RaiA is a ribosome-associated translation inhibitor, and the version targeted here came from the Bacteroidota/Chlorobiota group. The site combined helical surfaces with neighbouring loops, and the binder was a helical miniprotein of 85 residues.

Target sequence: MQLRITARHFHAPEELQAHIRERIQALTRFYDGITSAHVVLTKRNGPTGGRHAEVILNVYRQQLTAEASAPTHQEAVDRCAEHLRRQLLKYKDKLRSVQQQAHR

Starting binder: MSLKERVYNFVSRNAEPIREEAKKDGERADELIESLVKKEFPEVSEERLDLFLYALHYFLFGAGAEGEPEISIEDFARTGEKILQ

In silico complex, binder last:
Amino acid sequence: MQLRITARHFHAPEELQAHIRERIQALTRFYDGITSAHVVLTKRNGPTGGRHAEVILNVYRQQLTAEASAPTHQEAVDRCAEHLRRQLLKYKDKLRSVQQQAHR
Amino acid sequence: MSLKERVYNFVSRNAEPIREEAKKDGERADELIESLVKKEFPEVSEERLDLFLYALHYFLFGAGAEGEPEISIEDFARTGEKILQ
Repeated sequence: MQLRITARHFHAPEELQAHIRERIQALTRFYDGITSAHVVLTKRNGPTGGRHAEVILNVYRQQLTAEASAPTHQEAVDRCAEHLRRQLLKYKDKLRSVQQQAHR
Repeated sequence: MSLKERVYNFVSRNAEPIREEAKKDGERADELIESLVKKEFPEVSEERLDLFLYALHYFLFGAGAEGEPEISIEDFARTGEKILQ
């Protein structure tokens, strides 16, 4: 899985990048066909914590996305990973259900 | 040779090379899968090949990086036969 991290208008510390790699790579235990991932980090002004993450996963013929805001980018990415885990399980169900529909 | 046997043999030959390529380059692995399927089943319509490709991705990658296979090759070959007919 190719992973790209983009930090908008700031430098992401190495500890944050390592956390992101670990959390996003762990998604492969649910589905091993993720071709690439892109994590976009933003610092936002506002009452909701000020740290935003968007995560985009590419799989066969589909793109899965999640975004979250939190007090830290680590927590924002963790929330994205939880959403993406559920989406990967749904995507697997979609792949399996196509087989069943082909039997009509 | 039956269509089920052709599917069984196709997967037996290609599953490991495909999974190894997917570890290195997921986009190249997807291209490899599509080219191998089109070469093996040139008589099959694009609609049926598309369904087969989705089924094949589930078979190859659905268990996850460390999971146990959810479907046997025999079960997949049976499913693949029905899709490609």

All structures and binding effects described here were computed, and confirming them would take experiments.

At the start, the binder's third helix lay against the target's Tyr31–Gly33 and Tyr60–Arg61 loops and its C-terminal helix. The following binder loop reached target Thr28 and Lys92, and the fourth helix met target Gln99, Ala102 and His103. Each design introduced replacements into the current lead, the best binder up to that point.

The first design combined Y58E and F61Y. Binder Tyr58 had rested on target Leu95 and Arg96, and binder Phe61 on the target's Tyr31–Gly33 loop. The modelled interaction became much weaker, and the starting binder was retained. The new Tyr61 preserved the loop contacts, while Glu58 still touched Leu95 and added a salt bridge to Arg96 and a hydrogen bond to target Gln99. These bonds may have been poor compensation for an aromatic ring, although the added hydroxyl at position 61 could also have contributed.

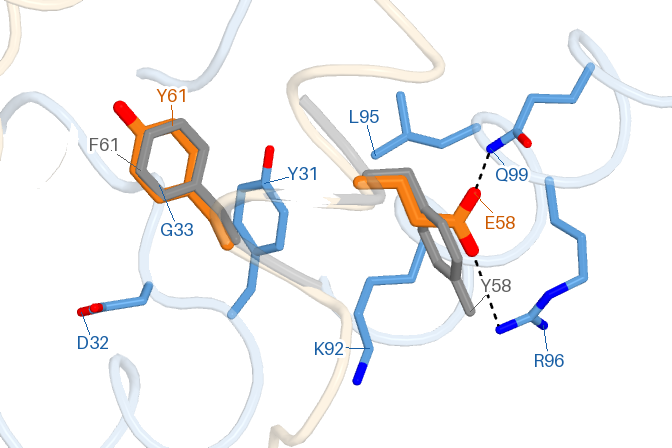
Y58E and F61Y near target Tyr31, Asp32, Leu95 and Arg96, with old side chains gray, new ones orange and target residues blue. Only one of the repeated predictions is pictured each time, with dashes for its possible hydrogen bonds; a bond that most other predictions lack is treated as absent in the text.

A63L and A65G altered the binder loop, where Ala63 had grazed target Arg29 and Ala65 had lain against target Thr28, sharing a backbone hydrogen bond. The pair was predicted to weaken binding and was dropped. Leu63 found no stable partner, and Gly65 lost Thr28, possibly because glycine made the loop more flexible.

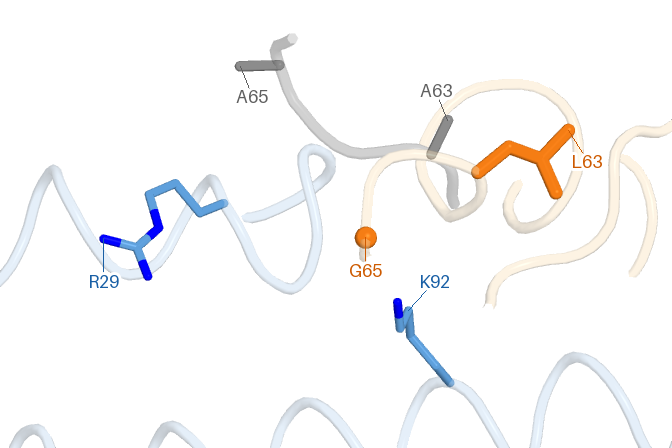
A63L and A65G near target Arg29 and Lys92, with the old binder overlaid on the new pose.

Next came K23L and K82N. Lys23, in the binder's first helix, had skimmed target Met1, while Lys82, in the fourth, had leaned on target His103. Predicted binding weakened, so both lysines stayed. Asn82 scarcely reached the histidine, suggesting a cost to shortening that side chain, though the effect of K23L could not be separated.

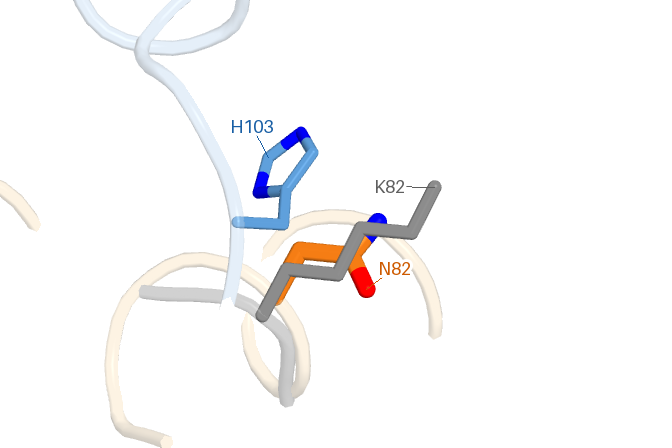
K82N beside target His103.

Y54L and A65S changed binder Tyr54, nestled against target Tyr60, Leu95 and Val98, and the alanine beside target Thr28. The modelled interaction grew stronger, and this design became the current lead. Leu54 kept the same neighbours, Ser65 added hydrogen bonding to Thr28, and binder Thr79 gained a hydrogen bond to target His103. Leucine may have fitted the hydrophobic patch more comfortably, or serine may have steadied the loop.

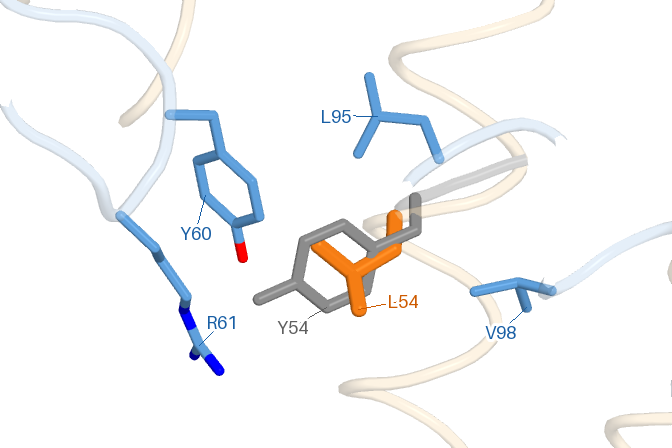
Y54L among target Tyr60, Arg61, Leu95 and Val98.

E68D, in the loop, and I73P, in the fourth helix, replaced binder residues that had no lasting target contact. Together they were predicted to strengthen binding, and both were carried forward. Asp68 formed salt bridges with target Lys92 and Arg96. The loop also changed partners: binder Ser65 traded its hydrogen bonds with Thr28 for bonds to Lys92 and the backbone of target Phe30, and binder Glu66 bonded backbone to backbone with target Arg29. This arrangement probably suited the basic surface, and Pro73, still without a contact, may have helped by restricting the backbone.

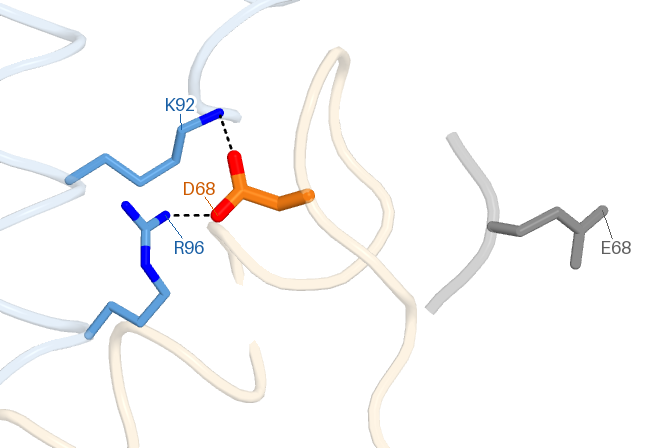
E68D near target Lys92 and Arg96, with the old binder overlaid on the new pose.

D30Y and D50Y followed. Binder Asp30 had brushed target Thr35 and Tyr60 from the second helix, and Asp50 had made a salt bridge to target Arg61 from the third. Predicted binding was essentially unchanged, and the current lead stood. Tyr30 settled against target Gly33, Thr35 and Tyr60, hydrogen-bonding to the Gly33 backbone, while Tyr50 lay against Arg61. The added packing may have offset the lost charge pair.

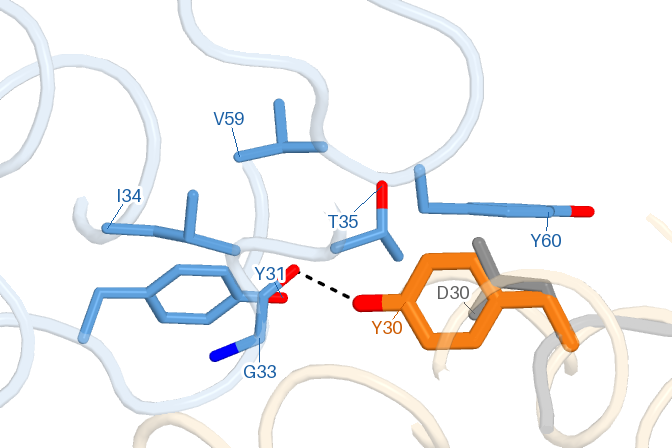
D30Y beside target Gly33, Thr35 and Tyr60.

E27M and I71V involved the binder's second-helix Glu27 and loop Ile71, which had lightly touched target Thr35 and Gln99, respectively. The modelled interaction held level, and neither replacement was kept. Both new side chains remained marginal, probably too distant to matter.

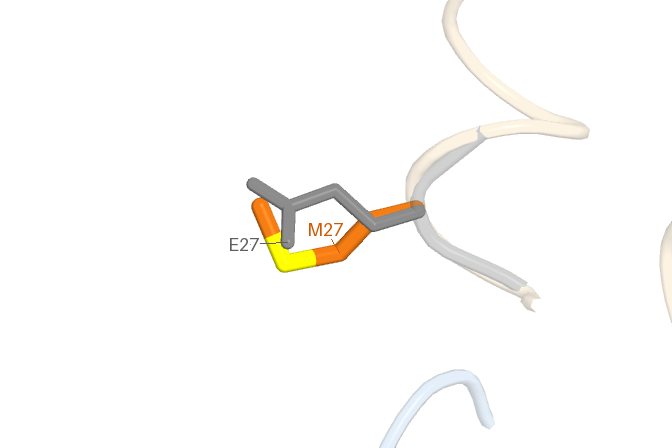
E27M, with no target residue near enough to be drawn.

L54Y and D68E restored the starting residues where the binder met the target's Tyr60, Leu95 and Val98 patch and its Lys92 and Arg96 pair. This was predicted to weaken binding, and the current lead was retained. Tyr54 touched the same patch. Glu68 kept the salt bridges but came close to the like charge of target Asp93, and the binder's fourth helix lost contacts with target His103. Repulsion of the longer acid, the bulk of tyrosine, or both could have been responsible.

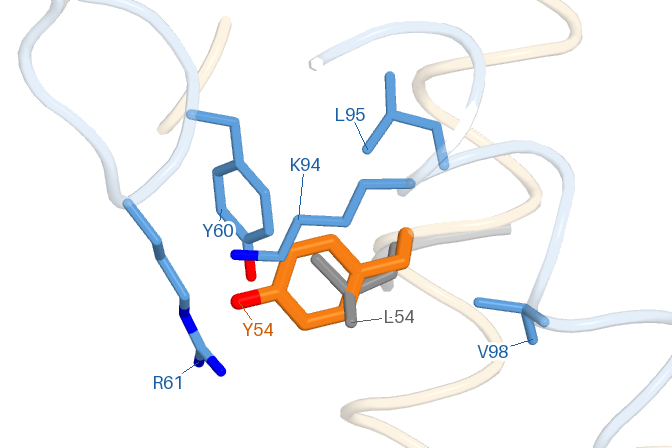
L54Y among target Tyr60, Lys94, Leu95 and Val98.

In the design with K23R and D25E, the replaced binder residues had only fleetingly met target Met1 and Gln2. Predicted affinity hardly moved, and the pair was set aside. The new residues stayed peripheral, and a salt bridge appearing between binder Glu34 and target Arg61 brought no evident benefit.

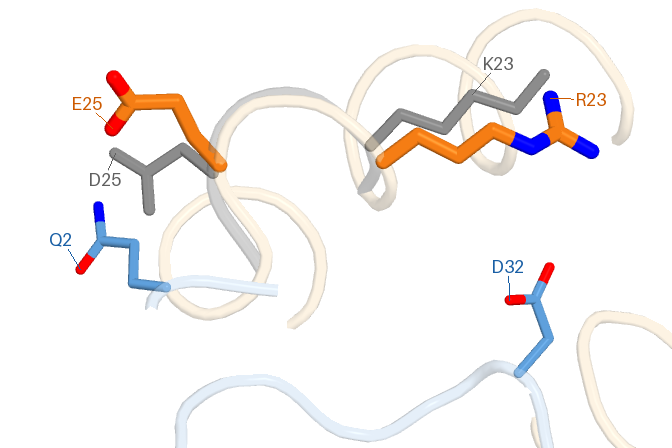
K23R and D25E near target Gln2 and Asp32.

L53I was paired with E66K. Binder Leu53 had contacted target Tyr60, while Glu66 had lain over target Arg29 and Phe30, forming a salt bridge with the arginine. The modelled interaction was about as strong as before, leaving the current lead in place. Ile53 still met Tyr60, and Lys66 kept the packing and backbone hydrogen bonds despite facing a like charge. Position 66 therefore seemed to depend little on its charge.

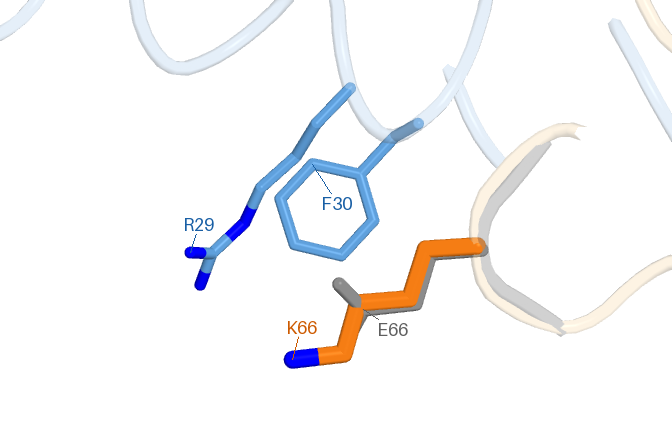
E66K beside target Arg29 and Phe30.

Y58F and K82E replaced binder Tyr58, by then touching target Lys92, Leu95, Arg96 and Gln99, and binder Lys82, which rested on target Ala102 and His103. No clear change in binding was predicted, and neither was adopted. Phe58 kept all those neighbours except Gln99, suggesting that the ring mattered more than its hydroxyl. Glu82 made only glancing contact, so close packing there appeared dispensable.

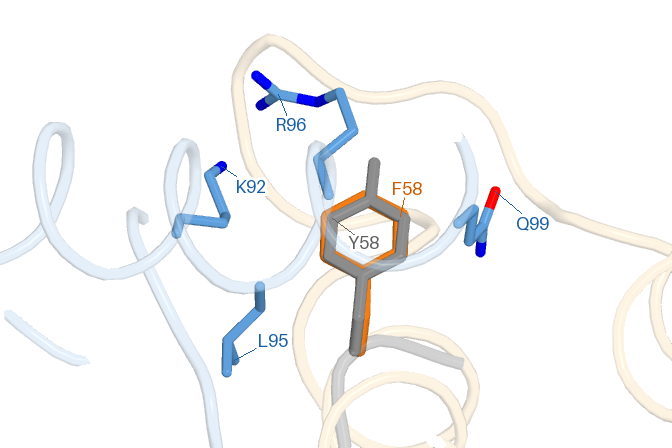
Y58F against target Lys92, Leu95, Arg96 and Gln99.

H57R and F76I changed a third-helix histidine lying against target Tyr60 and a fourth-helix phenylalanine just reaching target Gln99. Modelled binding remained similar, and the current lead stayed. Arg57 and Ile76 reproduced those contacts, which suggested that neither position required a ring.

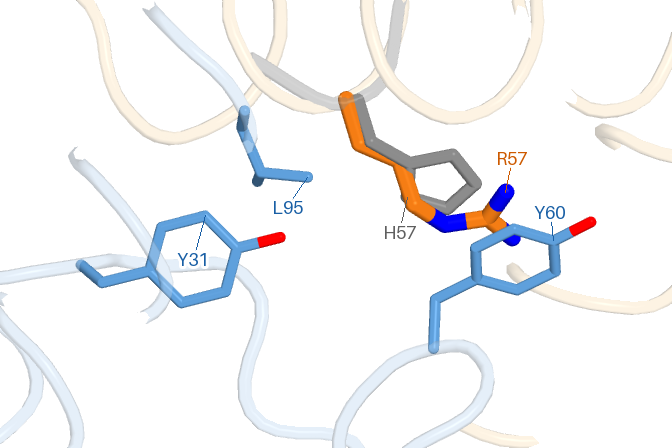
H57R near target Tyr31, Tyr60 and Leu95.

R13E and D50L exchanged binder Arg13, which had no regular target partner, and Asp50, the partner of target Arg61. The predicted effect was negligible, and the design was not kept. Glu13 remained unengaged, while Leu50 lay against Arg61, perhaps substituting nonpolar contact for an exposed salt bridge.

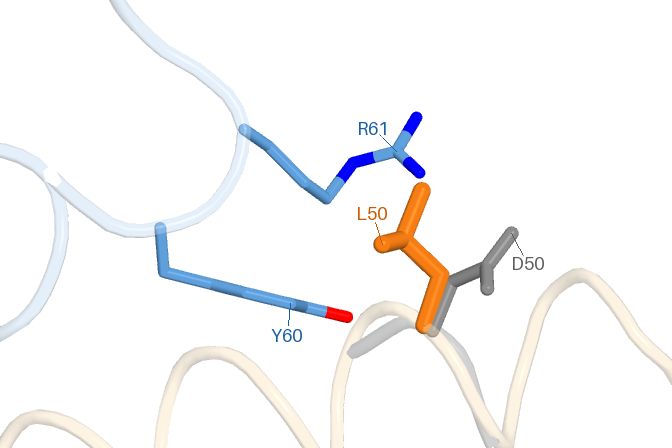
D50L beside target Tyr60 and Arg61.

D50E revisited that salt bridge, together with I71V at the fringe of target Gln99. The modelled interaction neither strengthened nor weakened appreciably, so the current lead remained. Binder Glu50 kept the bridge and added a hydrogen bond to target Tyr60, while Val71 stayed marginal. Competition from water may have left the extra bond with little value.

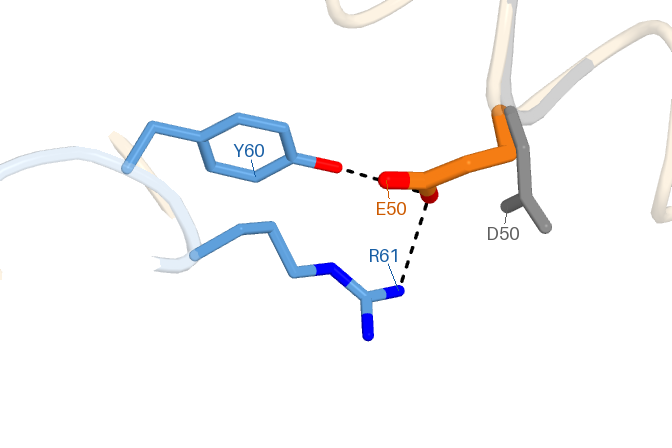
D50E beside target Tyr60 and Arg61.

F61A and F76Y altered the binder phenylalanines that covered target Tyr31–Gly33 and grazed target Gln99, respectively. They were predicted to weaken binding and were discarded. Ala61 retained the backbone hydrogen bond to target Asp32 but no longer reached Gly33, whereas Tyr76 remained peripheral. Lost coverage of the target loop was the likelier cause.

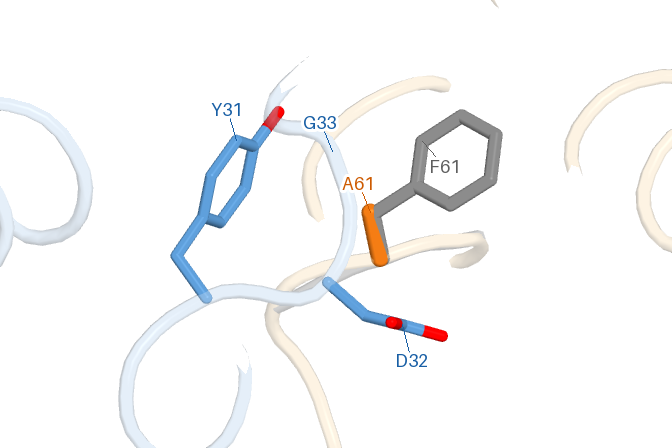
F61A against target Tyr31, Asp32 and Gly33.

E66Q and D68Q neutralized the binder acids paired with target Arg29, Lys92 and Arg96. The modelled interaction got weaker, and the acids were retained. Gln66 only brushed Arg29, Gln68 had no stable partner, and binder Ser65 returned to target Thr28. Since lysine had been tolerated at position 66, the missing charge at 68 was the more plausible explanation.

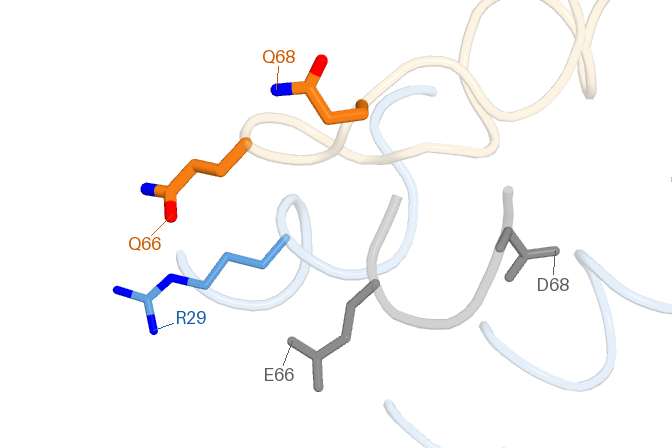
E66Q and D68Q near target Arg29, with the old binder overlaid on the new pose.

D50N and F61L changed the binder's partners for target Arg61 and the Tyr31–Gly33 loop. Binding was predicted to weaken, and the current lead was kept. Asn50 hydrogen-bonded to Arg61 and Leu61 met the same residues as phenylalanine, so the local contacts did not readily explain the result. The earlier tolerance at position 50 pointed tentatively to loss of the flat aromatic ring.

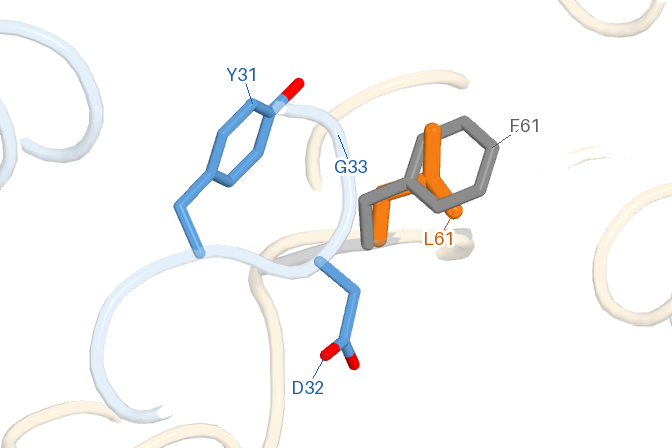
F61L against target Tyr31, Asp32 and Gly33.

The best design overall carried Y54L, A65S, E68D and I73P. It was predicted to bind much more strongly than the starting binder, and its interface was modelled with confidence.

Final binder: MSLKERVYNFVSRNAEPIREEAKKDGERADELIESLVKKEFPEVSEERLDLFLLALHYFLFGAGSEGDPEISPEDFARTGEKILQ

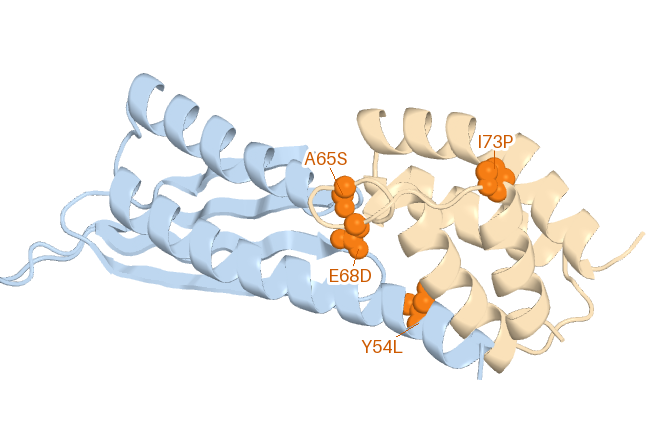
The final complex, with the target pale blue, the binder pale orange and side chains that differ from the start as orange spheres.

The predictions favored a hydrophobic helix face beside a polar, acidic loop. On the binder helix, this meant leucine at 54 against target Tyr60, Leu95 and Val98, an aromatic ring at 58 over target Leu95 and Arg96, and phenylalanine at 61 across target Tyr31–Gly33. In the loop, it meant a hydrogen-bonding serine at 65, backbone contacts at 66 and a short acid at 68 facing target Lys92 and Arg96, with proline following at 73. Binder positions 50, 53 and 57 accepted other side chains without gain. Because replacements came in pairs, these individual preferences remained inferences. The changes that the predictions argued against were an acid at 58, a smaller aliphatic residue at 61, glycine at 65, and a neutral or longer side chain at 68.